Target, DUF1488 domain-containing protein: MEIIELEPSVSADGRAVIFQLSTRGRDLECAVTREALEQHFWLQRDAGEERVLKTFADGRKRITAVAERKMLARPGEKVLLTIADFAARG

Starting minibinder: SRREREREARRLDRILRRILRQARRLVEQIKNNSGGRREAAKRELYALRKEIQEALFLLQEIGADEIVDKYNRQQRRINRRYRRVL

Here is the predicted structure of the unmutated complex.
């Protein structure tokens, strides 16, 4: 059996980027919605898959930091990042 | 150290203030110009996107959440205006 490392990919419905979070000895599958990328990372509304993945890559450090925070707040749950996760905390 | 984090937060605050002011000016240039001047403004604004996200990331890492929230709101407003003038 090959060990396959997950690269970021666009979900089957095109509405999210699926990525792996590796931190603190954990590997978790996470997602960030297209809408979050549009509103917080300057993704163009009609962008194709290549541009979606480039937008994710350009913001990867911040996206993974937010994912880690959400993972710590909700241990054991799948992490889905939405527009709200990048907005004001209150 | 706490002093180092506070100094870094002030530095990043100044950087983001400057970058977002420039982004606002570029959106106005995109709105008010055509041809080569408009395309050049789009290229400059595109380059600022990565700088904005890097600075926000660094602020998040040192725990400057209020500053992160302030500039995330500002960049979101600028992004909305940019999307409307494209």
């Amino acid at each position: 059996m090959e060990i396959i490392e997950l690269e970021p990919s666009v979900s089957a419905d095109g509405r999210a980027v699926i990525f792996q979070l590796s931190t603190r000895g954990r590997d978790l599958e996470c997602a960030v919605t297209r809408e979050a990328l549009e509103q917080h990372f300057w993704l163009q509304r009609d962008a194709g898959e290549e541009r979606v993945l480039k937008t994710f890559a350009d913001g990867r450090k911040r996206i993974t930091a937010v994912a880690e925070r959400k993972m710590l707040a909700r241990p054991g749950e799948k992490v889905l990042l939405t527009i709200a996760d990048f907005a004001a905390r209150g | 150290s706490r002093r180092e984090r506070e100094r870094e937060a002030r530095r990043l605050d100044r950087i983001l203030r400057r970058i977002l002011r420039q982004a606002r000016r570029l959106v106005e240039q995109i709105k008010n110009n055509s041809g080569g001047r408009r395309e050049a403004a789009k290229r400059e604004l595109y380059a600022l996107r990565k700088e904005i996200q890097e600075a926000l990331f660094l602020l998040q890492e040192i725990g400057a959440d209020e500053i992160v929230d302030k500039y995330n709101r500002q960049q979101r407003r600028i992004n909305r205006r940019y999307r409307r003038v494209l």

All structures and binding changes here come from a model's predictions, and none is measured.

## Mutant 1: R49K, D65E, Q75M

The mutant carrying R49K, D65E and Q75M shows a large gain in predicted affinity. On binder helix 3, Gln75 hydrogen-bonds to target Trp42 and the His40 backbone, whereas Met75 lies against Trp42, plausibly a good match of flexible, nonpolar side chain and aromatic ring. Lys49 on helix 2 keeps the arginine's contact with that ring. Binder Glu65 gives up salt bridges to target Arg69 and Arg89 and rests on Ala88. No single change can take the credit, and all three pass into the parent, the best design so far.

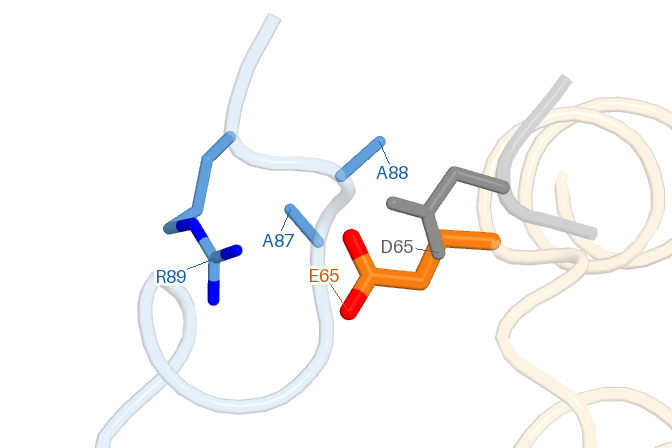
D65E near target Ala87, Ala88 and Arg89, with the old binder laid onto the new pose, the old side chain gray, the new one orange and target residues blue. In every panel, a dashed line is a polar contact in that particular model; some don't hold up in repeat predictions, and the text doesn't count them.

## Mutant 2: Y46D, E65D

What Y46D and E65D produce is tighter predicted binding. On binder helix 2, Tyr46 leans on target Lys54, while Asp46 forms a salt bridge with target Arg51. An acid probably suits this basic patch, although its effect is not isolated. Binder position 65 returns to aspartate and stays against target Ala88. Both changes are carried forward.

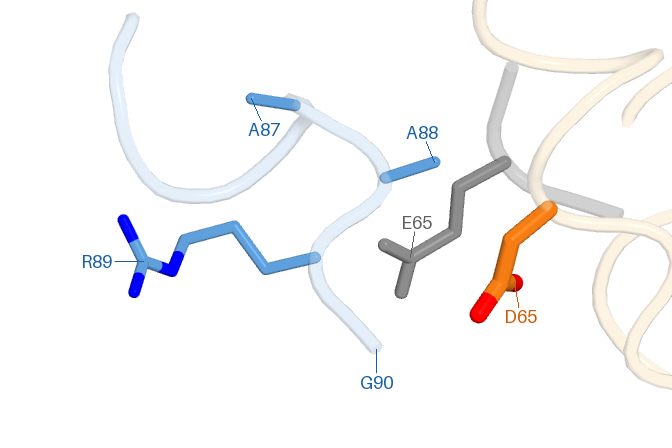
E65D beside target Ala87, Ala88, Arg89 and Gly90.

## Mutant 3: R83E

When you put R83E into the binder, predicted affinity for the target rises. Arg83, near the end of helix 3, holds its positive charge close to target Arg45. Glu83 instead makes a salt bridge with Arg45, hydrogen-bonds to its backbone and lies against target Gln44. Turning repulsion into attraction is the likely reason for the gain, and this mutant becomes the parent.

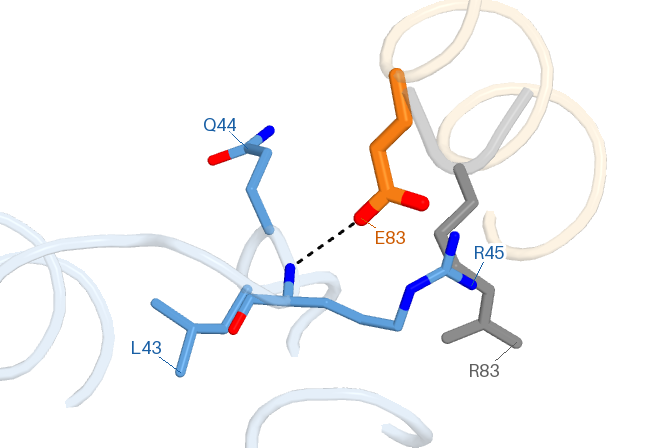
R83E with target Leu43, Gln44 and Arg45.

## Mutant 4: I52D, Q53F

The thing to know about I52D with Q53F is that the pair greatly weakens the modelled interaction. On binder helix 2, Asp52 replaces a nonpolar contact with target Trp42 by a hydrogen bond. Phe53 still meets target Phe41 and Trp42 but cannot make the glutamine's hydrogen bonds to Arg62 and the His40 backbone. Binder Leu56 also loses its hold on target Trp42 and Arg62. Either change could be responsible, and neither is kept.

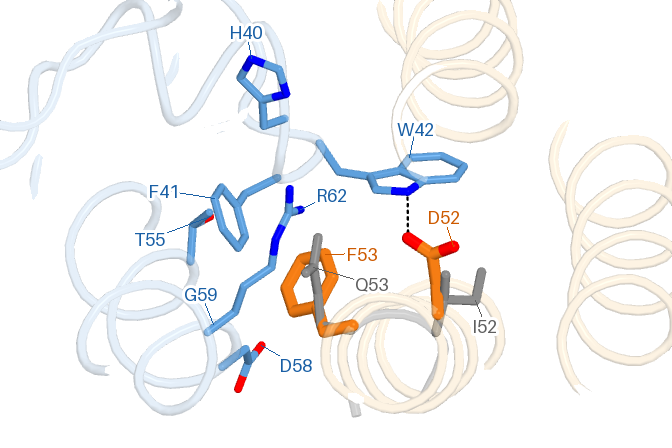
Q53F and I52D among target His40, Phe41, Trp42, Asp58 and Arg62.

## Mutant 5: K49Y, R76N

Introducing K49Y and R76N leaves predicted affinity about the same. Binder Tyr49 stays against target Trp42 without the lysine's hydrogen bond to its backbone. On helix 3, Arg76 both touches and hydrogen-bonds to target Gln39, and the shorter Asn76 bonds to that residue's backbone. Each position keeps its partner, which may explain the tolerance. The parent stays.

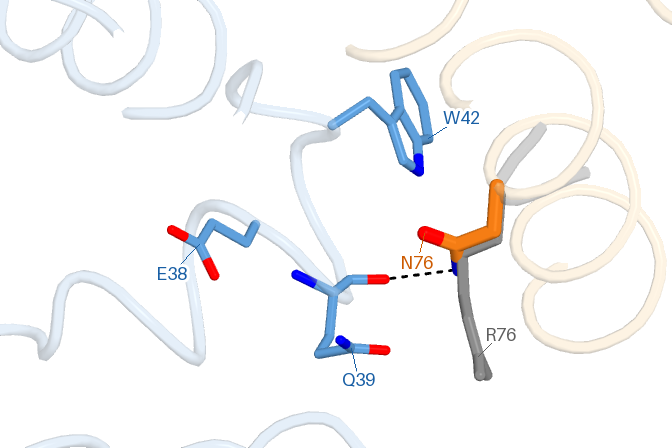
R76N near target Glu38, Gln39 and Trp42.

## Mutant 6: K50H, R76T, Y82H

The outcome of K50H, R76T and Y82H is a large loss in predicted binding. On binder helix 2, His50 hydrogen-bonds to target Asp58, where lysine simply rests against it. On helix 3, Thr76 loses the hydrogen bond to target Gln39 and hardly reaches it, and His82 only grazes target Gln44, the tyrosine's partner. Loosening two helix 3 contacts together may matter, but the contacts do not single out a cause. All three changes are dropped.

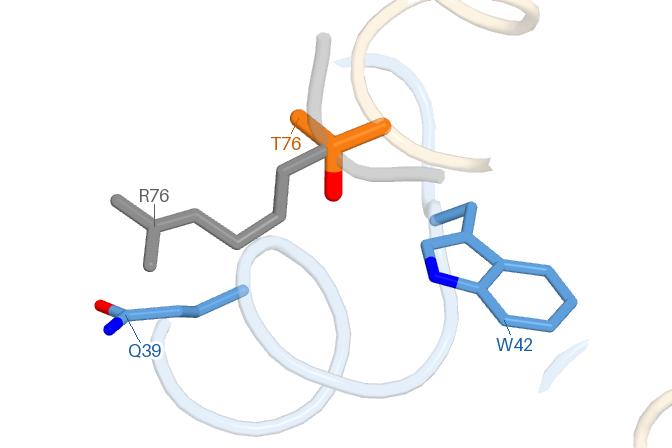
R76T with target Gln39 and Trp42.

## Mutant 7: E61S

The E61S mutant is about level with the parent in predicted affinity. Glu61 on binder helix 2 only brushes target Ala65, and serine makes no lasting contact, so there seems to be little to lose here. The change is not adopted.

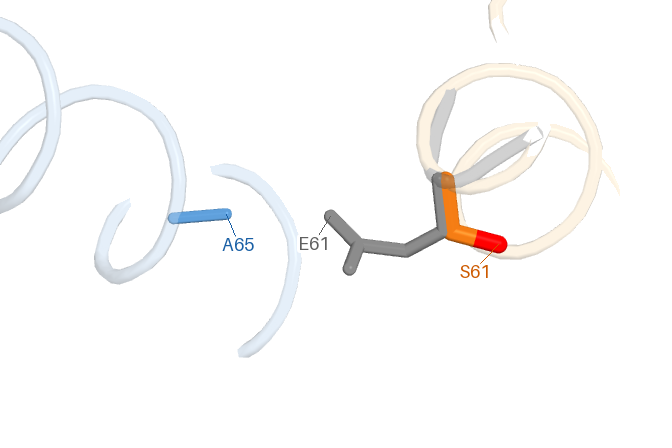
E61S beside target Ala65.

## Mutant 8: K50Y

What K50Y produces is essentially unaltered binding in the model. Tyrosine lies against target Asp58, as lysine does, which suggests that a positive charge here is dispensable. Nearby, binder Glu54 adds contact with target Lys61, while binder Lys49 loses its hydrogen bond to the target's Trp42 backbone. The parent keeps Lys50.

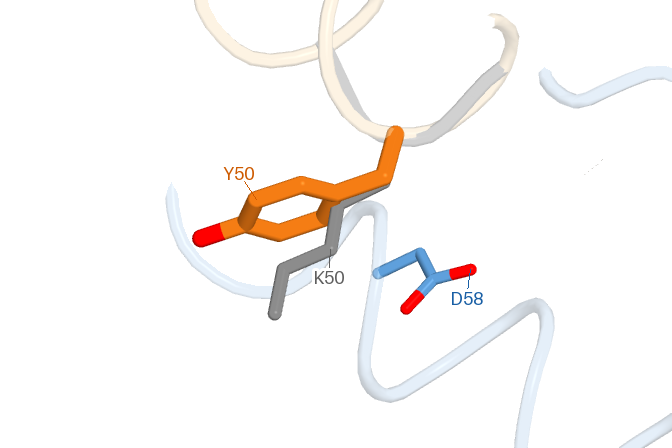
K50Y next to target Asp58.

## Mutant 9: Q60N

When you put Q60N into the binder, predicted affinity holds. The side chain at this helix 2 position becomes one carbon shorter but keeps its amide and its hydrogen bond to target Arg62, so either length appears to serve. Gln60 is retained.

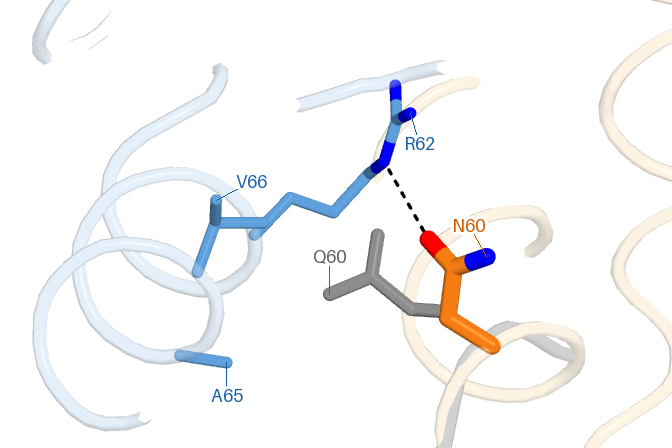
Q60N with target Arg62, Ala65 and Val66.

## Mutant 10: R76I

The thing to know about R76I is that it leaves the predicted interaction much as it is. Isoleucine cannot make the arginine's hydrogen bond to target Gln39 but still sits against that residue, and binder Asp65 gains a salt bridge with target Arg89. Nonpolar contact may be enough at position 76. The parent is unchanged.

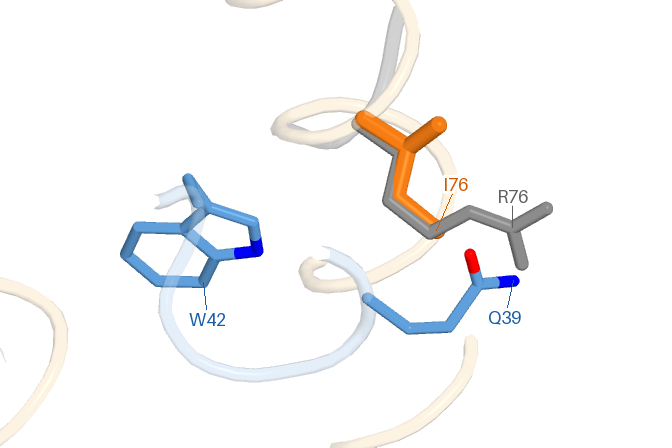
R76I near target Gln39 and Trp42.

## Mutant 11: N72T, Y82E

Introducing N72T and Y82E into helix 3 makes little difference to computed affinity. Binder Asn72 hydrogen-bonds to target His40, Trp42 and the Gln39 backbone, while Thr72 scarcely reaches this stretch. Glu82 replaces the tyrosine's contact with target Gln44 by hydrogen bonds to Gln44 and Trp42. Binder Gln53 also loses its bond to the target's His40 backbone. The new bonds may offset the lost ones, or the lost ones may count for little. Neither change is kept.

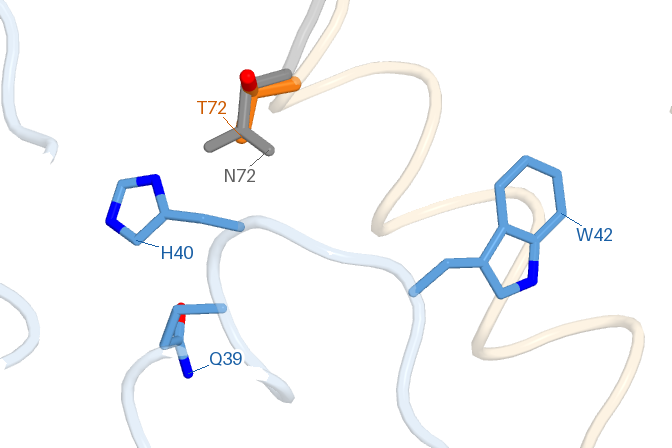
N72T with target Gln39, His40 and Trp42.

## Mutant 12: D46Y, V68Y, N72W

The outcome of D46Y, V68Y and N72W is a steep loss in predicted binding. The model cannot place this binder with confidence, so its new contacts are unknown. In the parent, Asp46 pairs with target Arg51, Val68 on helix 3 grazes target Arg62, and Asn72 bonds to target Gln39, His40 and Trp42. Removing the acid while adding two bulky rings to helix 3 may cost both charge pairing and fit. The parent stands.

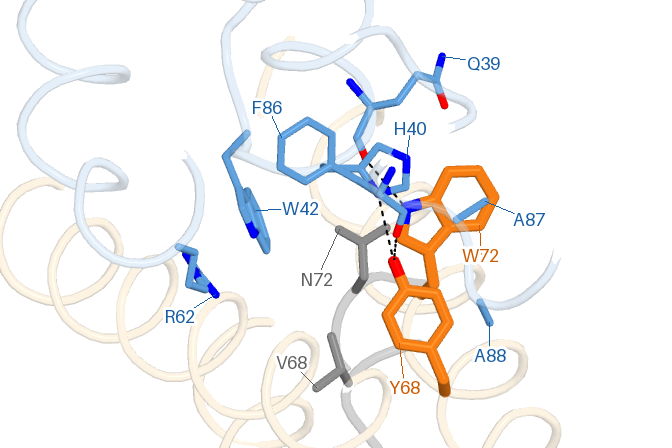
N72W and V68Y near target Gln39, His40, Trp42, Arg62 and Phe86.

## Mutant 13: D69E, R81A

The mutant with D69E and R81A, both on helix 3, roughly matches the parent in predicted affinity. Binder Asp69 rests on target Ala88 and hydrogen-bonds to its backbone, whereas Glu69 only skims target Ala88 and His40. Position 81 has no stable target contact with either side chain. The Ala88 bond therefore looks dispensable. Neither change is carried forward.

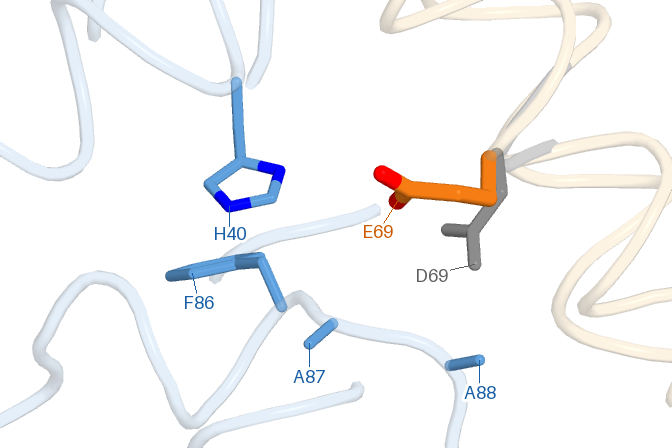
D69E beside target His40, Phe86, Ala87 and Ala88.

## Mutant 14: K50Y, I52W, L56D

What K50Y, I52W and L56D produce is much weaker predicted binding. Binder Tyr50 still meets target Asp58 and is neutral alone, which points to the other two helix 2 changes. Trp52 stays on target Trp42 with far more bulk than isoleucine. Leu56 spans target Trp42 and Arg62, while Asp56 gains a salt bridge to Arg62 but leaves the ring. Crowding, or a charge in a nonpolar cluster, could outweigh that bridge. The changes are discarded.

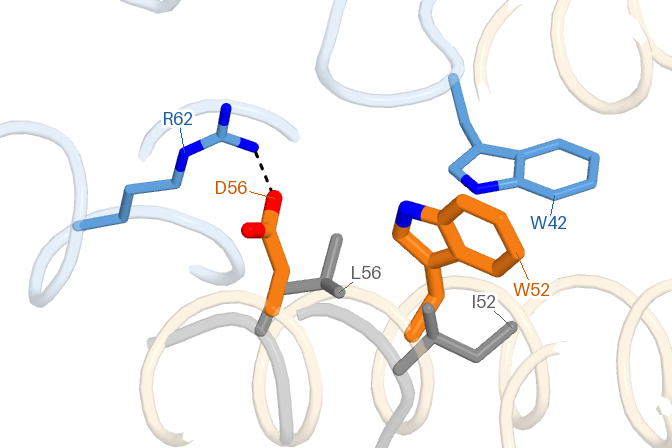
L56D and I52W with target Trp42 and Arg62.

## Mutant 15: E54D, L58Q

When you put E54D and L58Q into helix 2, predicted affinity stays about level. Binder Glu54 forms a salt bridge with target Lys61, which the shorter Asp54 loses, keeping only a glancing contact with target Asp58. Neither leucine nor glutamine at binder position 58 steadily touches the target. The parent is retained.

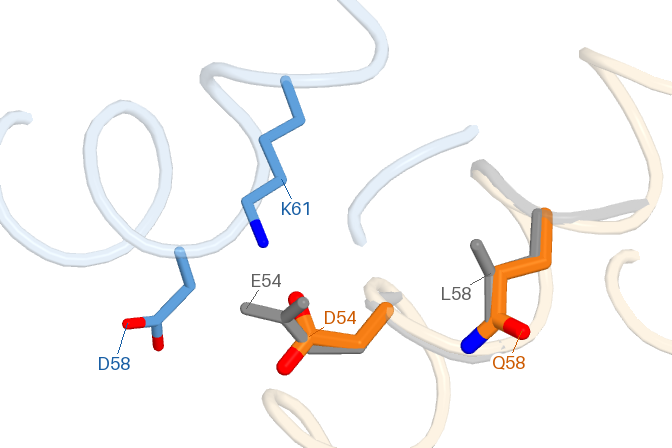
E54D and L58Q near target Asp58 and Lys61.

## Mutant 16: E54D

The thing to know about E54D alone is that it leaves the modelled interaction about as strong. The bridge to target Lys61 again disappears, and this time binder Glu61 pairs with target Arg69. Together with the previous mutant, this suggests that the Lys61 bridge adds little, as is common for charge pairs exposed to water. Glu54 stays.

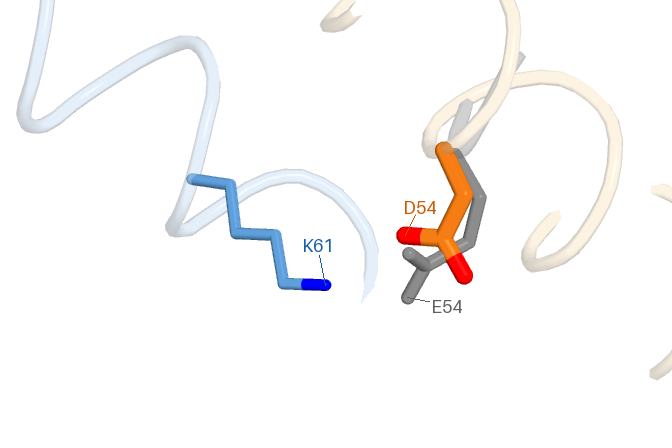
E54D beside target Lys61.

## Mutant 17: L56A, F57D

Introducing L56A and F57D sharply decreases predicted affinity. Binder Ala56 loses the leucine's contact with target Trp42 and hardly reaches Arg62. Next to it on helix 2, Phe57 covers target Lys61 and Arg62, but Asp57 touches only Lys61, with no salt bridge. Binder Gln60 also loses its hydrogen bond to Arg62. The long stems of these basic target residues probably favor large nonpolar partners, though the two changes cannot be separated. Neither is kept.

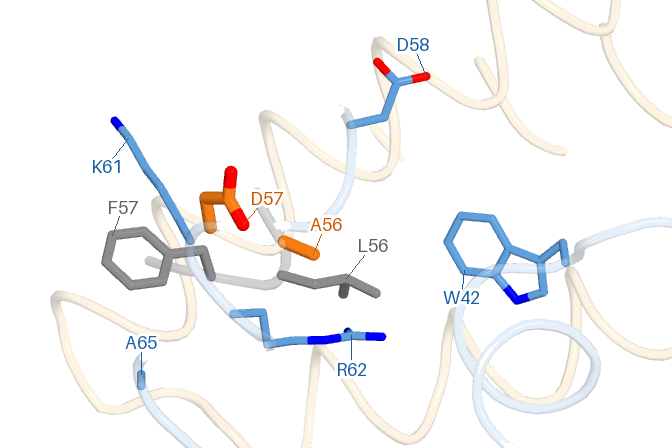
F57D and L56A among target Trp42, Asp58, Lys61, Arg62 and Ala65.

## Mutant 18: F57R, Q60L, D69E

The outcome of F57R, Q60L and D69E is a large drop in predicted binding. No reliable pose emerges, so any explanation rests on the parent. Binder Arg57 would put a positive charge where phenylalanine meets target Lys61 and Arg62, and Leu60 cannot make the glutamine's hydrogen bond to Arg62. D69E, beside target Ala88, is tolerated in mutant 13 and seems a less likely cause. The parent is unchanged.

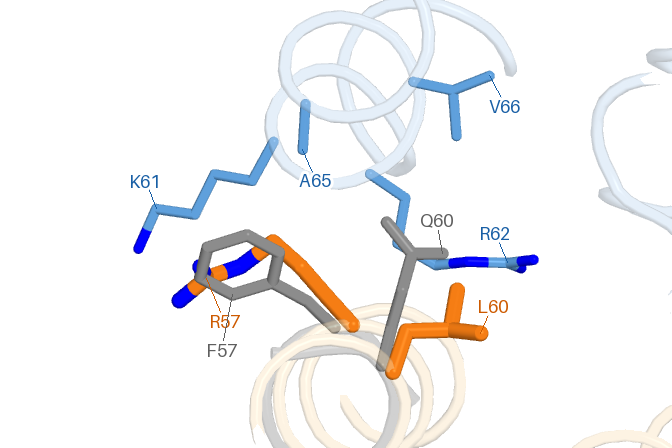
F57R and Q60L near target Lys61, Arg62, Ala65 and Val66, with the mutant laid onto the parent's pose.

## Best design and what the target favors

The best design is mutant 3. It differs from the start by Y46D, R49K, Q75M and R83E, has a confidently modelled interface and is predicted to bind far better.

Final sequence: SRREREREARRLDRILRRILRQARRLVEQIKNNSGGRREAAKRELDALKKEIQEALFLLQEIGADEIVDKYNRQMRRINRRYERVL

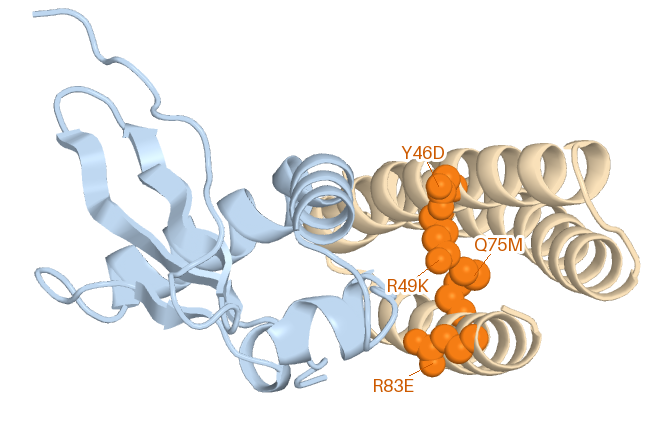
The whole final complex, with the target pale blue, the binder pale orange and side chains that differ from the start as orange spheres.

The predictions favor a binder whose helices 2 and 3 surround target Trp42 and cover Arg62. Binder Lys49, Ile52, Leu56 and Met75 lie against the tryptophan, and Leu56 and Phe57 against the arginine. Medium-sized nonpolar side chains appear to suit positions 52, 56 and 75, and an aromatic ring position 57. Amides at binder positions 53 and 60 hydrogen-bond to Arg62, and binder Asn79, never varied, bonds to target Gln44 and the Trp42 backbone.

Around this core, the predictions favor acids facing two target arginines: binder Glu83 opposite Arg45, the only gain traced to a single change, and Asp46 opposite Arg51. Binder positions 50, 54, 60, 61 and 76 each accept a single substitution with little predicted effect, so not every modelled hydrogen bond or salt bridge is needed.

The predictions disfavor combinations that put charge at binder positions 52, 56 or 57, add bulky rings at 52, 53, 68 or 72, or join K50H with R76T and Y82H. Every large loss involves several changes at once, so these warnings apply more firmly to the combinations than to any one residue.